# Binding a bacteriophage protein: a minibinder examined position by position

The target is a bacteriophage protein from Enterobacterales, possibly a single domain of it; the binder is an 82-residue minibinder.

Target sequence: MAGQWRGSGGSKIARIRREIAELNSMQTRVGWMESARYADGKPVAGIAVVQEYGTEDLTIPPRSFMRTTQDEKKIEWDSNMKKGFTAVIKGTRTSAQVMEALGLMAAGDVRKKITQIFTPPLAISTIKARARKAGPSARAISIKPLNDSGLMLATLTHVVTGGDE

Starting binder sequence: MRRRYRLRRNFGGIFFEFRVGEKDNDIGELEKFLEKIAAIVDARVAGDDDEEEEEEEFFEELEEYDEDFFELVEALLEVVLE

The two are predicted to dock like this:
């Protein structure tokens, strides 16, 4: 009696266990590859580390864009993970697809945080006021903090790695 | 408590790692509920008189989790019971 249902339901449970194990073996990572470099050859990742943690003497204060994003978004990321894995259970997506979508979302959230930190709202309103007063050439003057972060934003990426790696 | 997301130096850069299945998060709890689902399936096959009470306790416990987790575990149960 138990063997018939176990044969059908056991196969489904075994598949689901494998999907959970596969998902647990995967990692999504957001950051910068070593190949991303400023024009002077400095790695963007190195600059990002300095901006994230600051220096010990505080000449560069910590900007905490990765840690703050994590703290602010972890509930939202967890919710999207659960919804994504529901699709895996139903067979409409793979674990790799779910982790890729989460990486894309998390990278977007980090980009948004970098923009907020390096372009504070008061500085933006001040820049707009300067641009109106300075006339047609004002565009060139005003966005130094954004220029410093521009390559960080452009080269931020995500990668999904599996348990075999 | 361990962080689900952490900064790591891999691939020559700075990353934070989004992990699934940490034991202190809801996905890690999913394996616990998978075992409970297996027990419910076994009870239904055996015709156990306690089946309905065990299912009520299952859903009561599940209500302590957020709605997304509830929907996930419910989808698990539906797929297994099909």
């Amino acid at each position: 009696m138990a063997g018939q249902w176990r044969g059908s339901g056991g196969s489904k449970i075994a598949r689901i266990r494998r999907e959970i194990a596969e998902l647990n073996s995967m990692q999504t990572r957001v950051g910068w590859m070593e190949s991303a470099r400023y024009a002077d050859g400095k790695p963007v990742a190195g600059i990002a580390v300095v901006q994230e943690y600051g220096t010990e003497d505080l000449t560069i204060p910590p900007r905490s864009f990765m840690r703050t994003t994590q703290d602010e978004k972890k509930i939202e990321w967890d919710s999207n993970m659960k919804k994504g894995f529901t699709a895996v259970i139903k067979g409409t997506r793979t674990s790799a697809q779910v982790m890729e979508a989460l990486g894309l979302m998390a990278a977007g959230d980090v980009r948004k945080k970098i923009t907020q930190i390096f372009t504070p709202p008061l500085a933006i309103s001040t820049i707009k006021a300067r641009a109106r007063k300075a006339g047609p050439s004002a565009r060139a003057i005003s966005i130094k903090p954004l220029n410093d972060s521009g390559l960080m934003l452009a080269t931020l990426t995500h990668v999904v790695t599996g348990g075999d790696e | 408590m361990r962080r689900r997301y952490r900064l790591r130096r891999n691939f020559g850069g700075i990353f934070f790692e989004f992990r699934v299945g940490e034991k202190d998060n809801d996905i890690g709890e999913l394996e616990k509920f998978l075992e409970k689902i297996a027990a419910i399936v076994d009870a239904r096959v055996a015709g156990d008189d306690d089946e309905e009470e065990e299912e009520e306790e299952f859903f009561e416990e599940l209500e302590e989790y957020d709605e997304d987790f509830f929907e996930l575990v419910e989808a698990l149960l539906e797929v297994v019971l099909e």

## The site and the starting pose

All structures here are computed, and so are the outcomes: each reported change in binding reflects how a structure prediction model scores that variant's interface. Nothing is measured.

The target's site combines helices with a short strand, Q27 to V30. Greasy side chains (W5, I13, I16, I20, V49, M66, W77, F85) alternate with basic ones (R17, K82, K90). In the starting pose, the binder's F16 and F18 pair through their backbones with the target's V30 and T28. Binder helix 1 lies along the target's W5, I13, I16 and I20, while binder helix 3 reaches K82, F85, T86 and I89. Each round below modifies the incumbent, the best design so far.

## The N-terminal arm, the strand and the two helices

The first round makes the substitution F16L. Predicted binding is unchanged, and the incumbent stays. F16 packs against the target's V30, M66, W77 and V110; L16 keeps the backbone pairing with V30 but touches only Q70 and W77. Leucine is smaller yet still greasy, which may be why the exchange is tolerated.

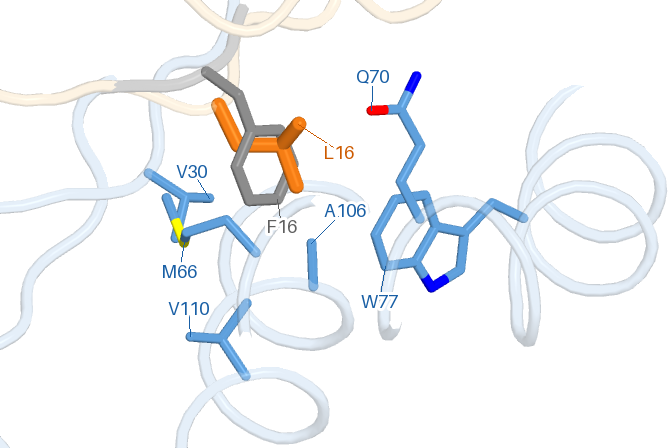
Close-up of F16L, with the old side chain gray, the new one orange and the target's residues, among them V30, M66 and W77, blue. Only one of the repeated predictions is pictured each time, with dashes for its possible hydrogen bonds; a bond that most other predictions lack is treated as absent in the text.

The next round combines I27M, L76E and L81I, and is predicted to be very harmful; the incumbent stays. The model finds no trustworthy placement for the variant. Previously, L76 sits against the target's I16 and I89, L81 against W5, and I27 only grazes N24. A charge at 76 facing two isoleucines is a plausible cause, but the three substitutions are not separated.

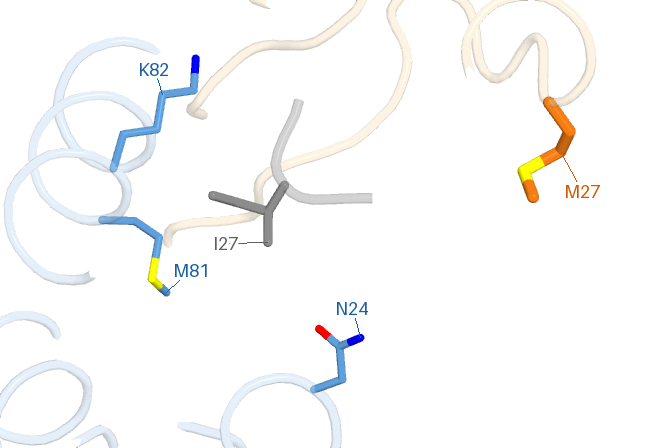
Close-up of I27M, laid onto the earlier design's pose, near the target's N24, M81 and K82.

R4Y, V41T and D66Q come together in the following round. The trio underperforms the incumbent in silico and is set aside. R4 and D66 both lose salt bridges, to the target's D78 and K82 respectively, although the binder's R3 takes over the one with D78. T41 hydrogen-bonds to the target's W5, where V41 had packed. The loss of charge pairing may contribute, but no single substitution can be blamed.

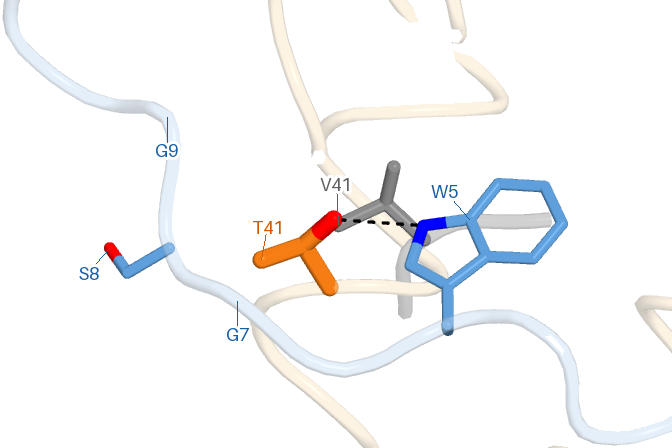
Close-up of V41T beside the target's W5, G7, S8 and G9.

R4K is then tested alone, and is predicted to be harmless, without displacing the incumbent. K4 keeps the positive charge but makes no steady contact, so the salt bridge with the target's D78 disappears. That bridge apparently contributes little to the prediction.

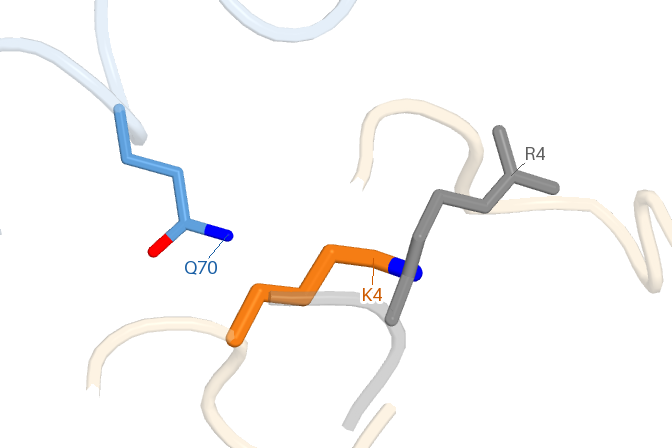
Close-up of R4K, with the old binder laid onto the new pose and the target's Q70 drawn.

With F18N, the strand itself changes. The substitution is predicted to boost binding and becomes the new incumbent. N18 keeps the backbone pairing with the target's T28 but gives up F18's packing on W77, M81 and L102. Elsewhere, the binder's K23 gains a hydrogen bond to the backbone of the target's M26, and I27 now meets I20. The contacts at position 18 alone do not explain the gain.

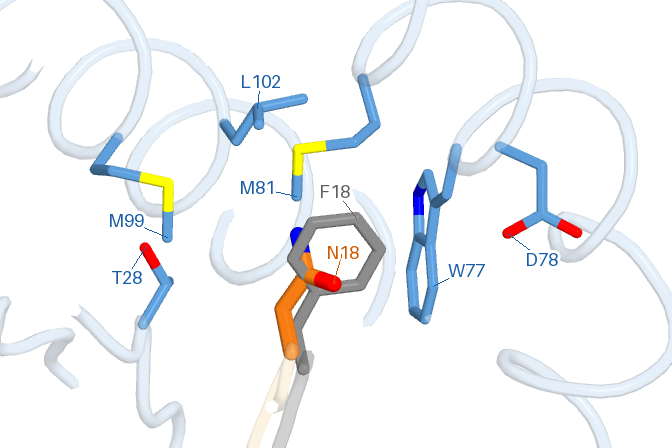
Close-up of F18N, with the target's T28, W77, M81 and L102 among the residues drawn.

## The loop before the strand and the face of helix 3

R8E, I14W and F16M are introduced together, and predicted binding stays level; the incumbent is retained. E8 exchanges a hydrogen bond to the backbone of the target's E165 for a salt bridge with R29. W14 moves onto E34 and A45, while M16 reaches W32, A48, V49, E52 and M66. Position 16 again accepts a greasy replacement, though here its effect is mixed with two others.

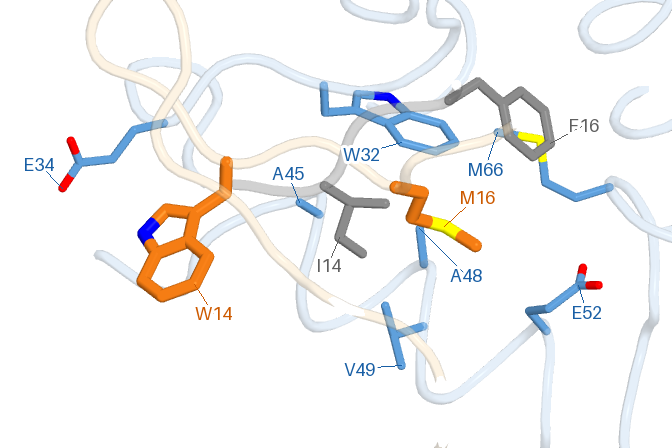
Close-up of F16M and I14W, with the old binder laid onto the new pose and the target's W32, A45, V49 and M66 among the residues drawn.

In the R2K round, there is no predicted change, and the incumbent stays. Neither side chain has a steady contact with the target, and both are positively charged, so a neutral result is unsurprising.

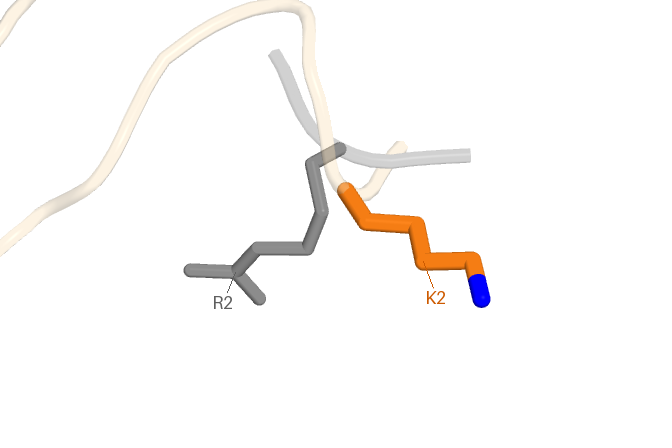
Close-up of R2K, where no target residue is close enough to be drawn.

L72D, on binder helix 3, brings a large predicted loss, and is rejected. L72 packs on the target's F85 and T86; with D72, the model no longer settles on a credible pose. The likely reason is that a charged side chain is a poor partner for the aromatic F85.

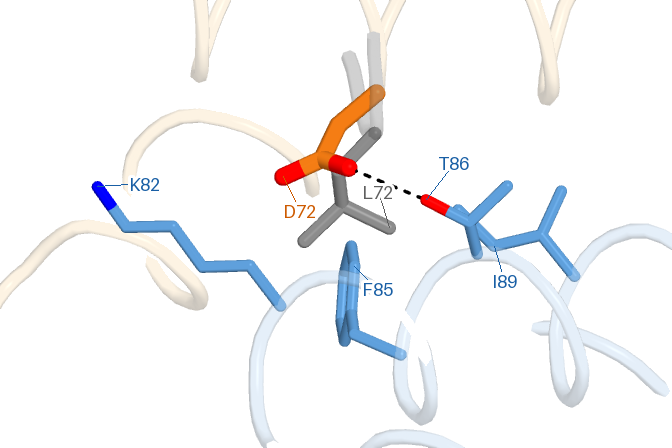
Close-up of L72D near the target's K82, F85, T86 and I89.

G12M is predicted to diminish binding, leaving the incumbent in place. This is despite added contacts: M12 pairs through its backbone with the target's W32 and packs on A45 and V49, where G12 hardly made contact. However, the pose shifts, and the binder's E17 loses its salt bridge with the target's R29. Methionine's bulk may force that movement.

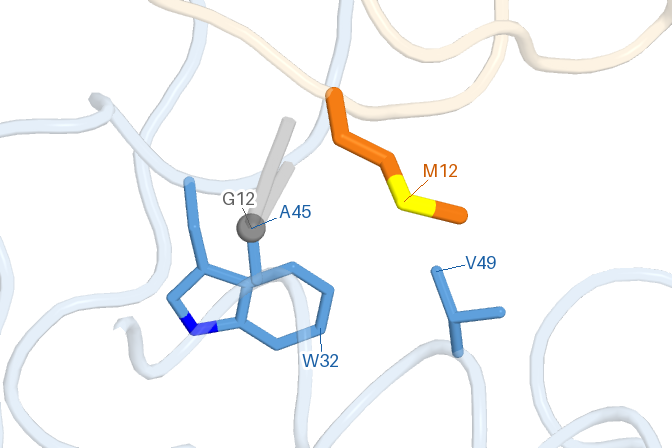
Close-up of G12M, with the old binder laid onto the new pose and the target's W32, A45 and V49 drawn.

A further round joins R4S, R8P and G12A. It is predicted to be harmless overall, and the incumbent stands. S4, like R4 in this incumbent, has no steady contact. P8 loses the hydrogen bond to the backbone of the target's E165, and A12 gains backbone pairing with W32. The pose shifts here too, so movement by itself does not dictate a loss. Alanine's small size may make it easier to accommodate than methionine.

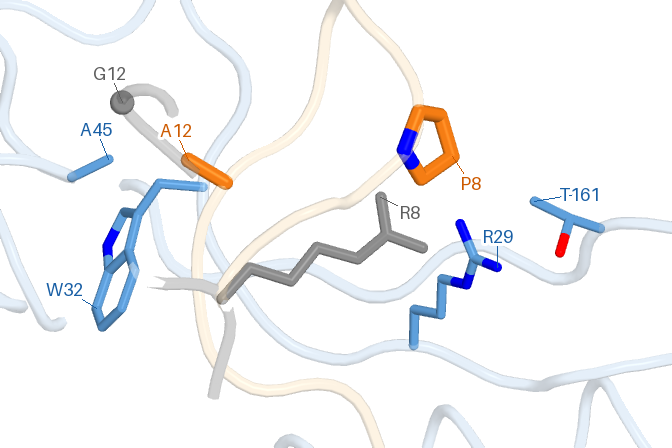
Close-up of G12A and R8P, with the old binder laid onto the new pose and the target's R29, W32, A45 and T161 drawn.

## Strand edge, arm and helix packing

R4W, E17Q and L76W are combined next, and the result is a severe predicted loss; the incumbent remains. Q17 loses both the hydrogen bond to the target's Q27 and the salt bridge with R29. W76 gains contact with I20 and F85 while keeping I16 and I89, and W4 touches nothing steadily. Tryptophan's size could disturb the helix packing, but the round does not isolate it.

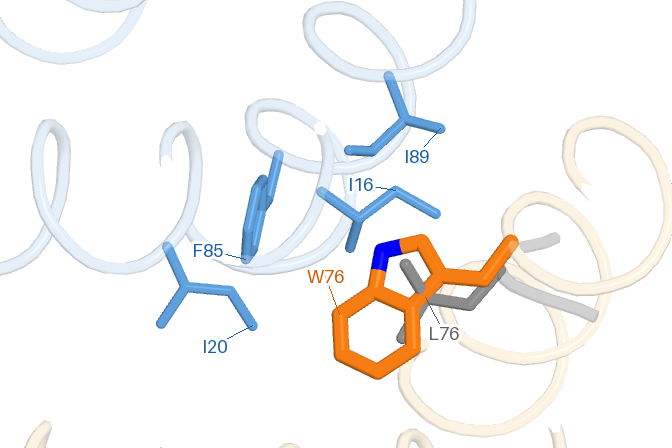
Close-up of L76W among the target's I16, I20, F85 and I89.

L7Y leaves predicted binding unchanged, so the incumbent continues. Neither L7 nor Y7 holds a steady contact with the target in these poses, which fits the flat result.

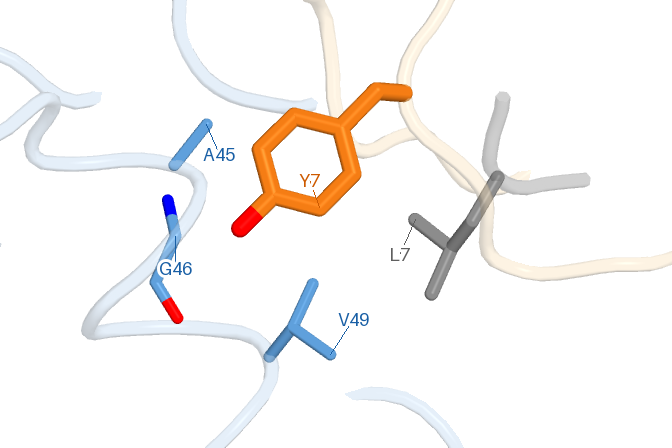
Close-up of L7Y, with the old binder laid onto the new pose and the target's A45, G46 and V49 drawn.

Y5V, E17L and D24E together outperform the incumbent in silico and replace it. V5 gains a backbone hydrogen bond to the target's Y53 and packs on M66 and R67. L17 gives up the polar contacts with Q27 and R29, instead pairing with V30 through its backbone and packing on V30, M66, Q70 and W77. E24 keeps the negative charge of D24 and has no steady contact. Greasy contact from L17 is a reasonable explanation, but the credit belongs to the set.

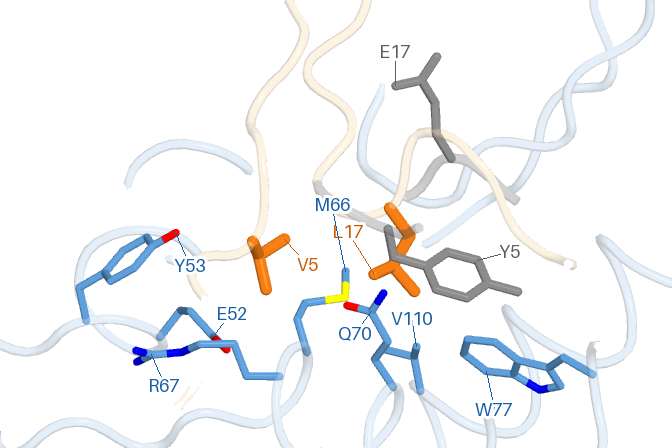
Close-up of E17L and Y5V, with the target's Y53, M66, Q70 and W77 among the residues drawn.

N18F returns phenylalanine to position 18 in this new setting. It is predicted to be strongly harmful, and the incumbent holds. F18 packs on the target's T28, V30, W77 and A106, more than N18 touched. Yet the pose shifts, and the binder's V20 loses its backbone pairing with T28, a partner F18 now takes. The displaced strand pairing may outweigh the extra aromatic contact.

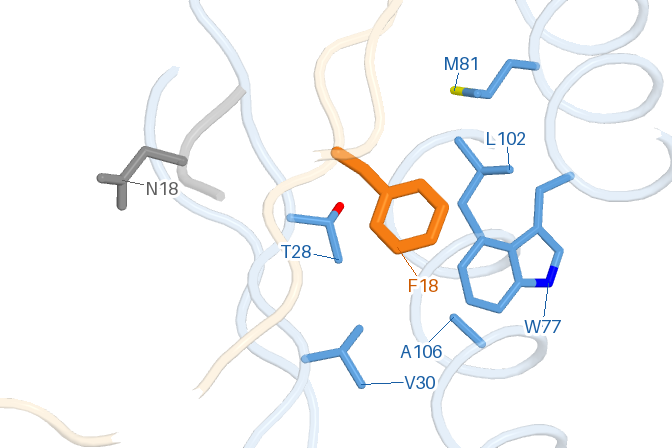
Close-up of N18F, with the old binder laid onto the new pose and the target's T28, V30, W77 and A106 among the residues drawn.

On helix 3, A75E yields a predicted loss and is not carried forward. A75 packs on the target's K90; E75 touches both K90 and T86. Opposite charges would be expected to suit each other here, so the local contacts leave the result unexplained.

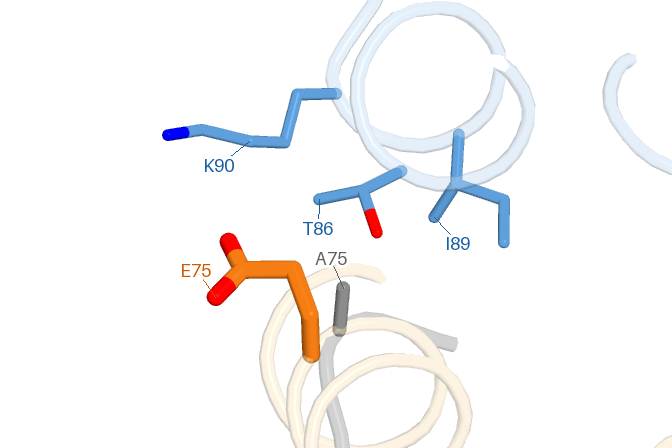
Close-up of A75E beside the target's T86, I89 and K90.

A38I, on helix 1, is predicted to be helpful and gives the new incumbent. A38 only brushes the target's I13, whereas I38 packs against it. A larger greasy side chain probably fills this contact better. The binder's F16 also gains backbone pairing with the target's W32 and packing on A45 and F65.

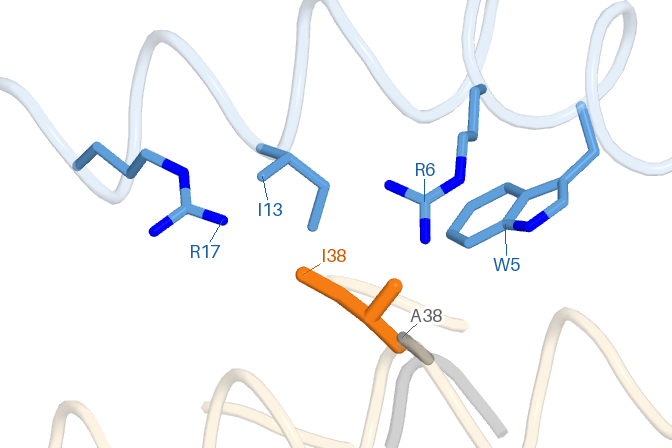
Close-up of A38I, with the target's W5, R6, I13 and R17 drawn.

N18F is tried again, now with V20P and I27L, and predicted binding is reduced; the incumbent is kept. F18 replaces N18's hydrogen bond to the target's Q70 and backbone pairing with V30 by pairing with T28 and packing on W77 and M81. P20 loses V20's backbone pairing with T28, while L27 exchanges I20 for L23. Proline cannot donate a backbone hydrogen bond, which may add to the harm, but the contributions remain entangled.

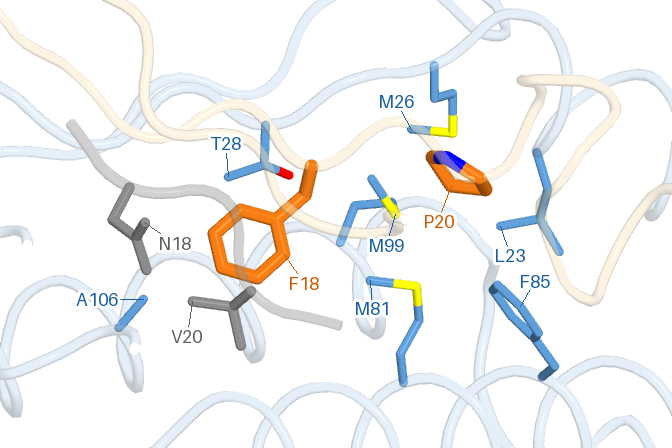
Close-up of N18F and V20P, with the old binder laid onto the new pose and the target's T28, M81, F85 and A106 among the residues drawn.

## The resulting interface

The best design overall is the incumbent from the A38I round. It carries Y5V, E17L, F18N, D24E and A38I, and is predicted to bind far better than the starting design.

Final binder sequence: MRRRVRLRRNFGGIFFLNRVGEKENDIGELEKFLEKIIAIVDARVAGDDDEEEEEEEFFEELEEYDEDFFELVEALLEVVLE

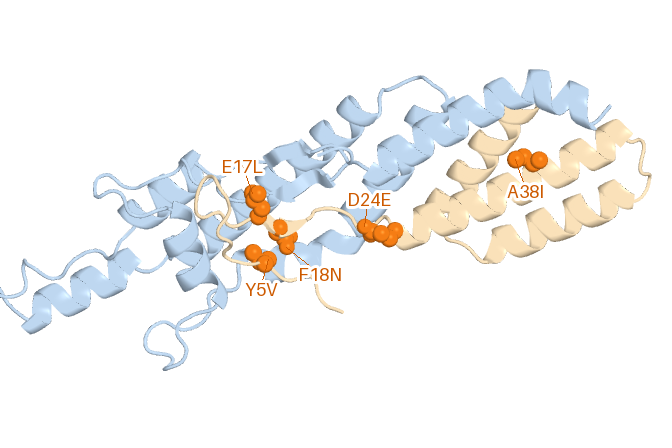
The whole final complex, with the target pale blue, the binder pale orange and the side chains that differ from the start shown as orange spheres.

## What this target wants from a binder

The predictions favor a strand that pairs cleanly with the target's W32, V30 and T28 through binder positions 16, 18 and 20. Position 16 suits a greasy side chain, with leucine tolerated and methionine acceptable in combination. Position 18 favors asparagine: phenylalanine scores worse in each comparison, despite its wider packing. Leucine at 17 and valine at 5 belong to a favorable set, but their separate worth is unknown.

On helix 1, the clearest lesson is isoleucine at 38, against the target's I13. On helix 3, position 72 needs a greasy residue facing F85 and T86, and aspartate there is to be avoided. Leucine at 76 fits between I16 and I89; glutamate and tryptophan both appear in strongly unfavorable sets, so caution is sensible, though neither is tested alone. Small alanine is preferred to glutamate at 75, even beside K90.

Position 12 favors glycine over methionine, while alanine is tolerated in combination. Positions 2 and 7 accept the single changes tried, as position 4 accepts lysine, so they offer little leverage. Acidic D66, D68 and E35 meet the target's basic or polar side chains in the final model and are reasonable to keep, although only D66 is varied, and never alone.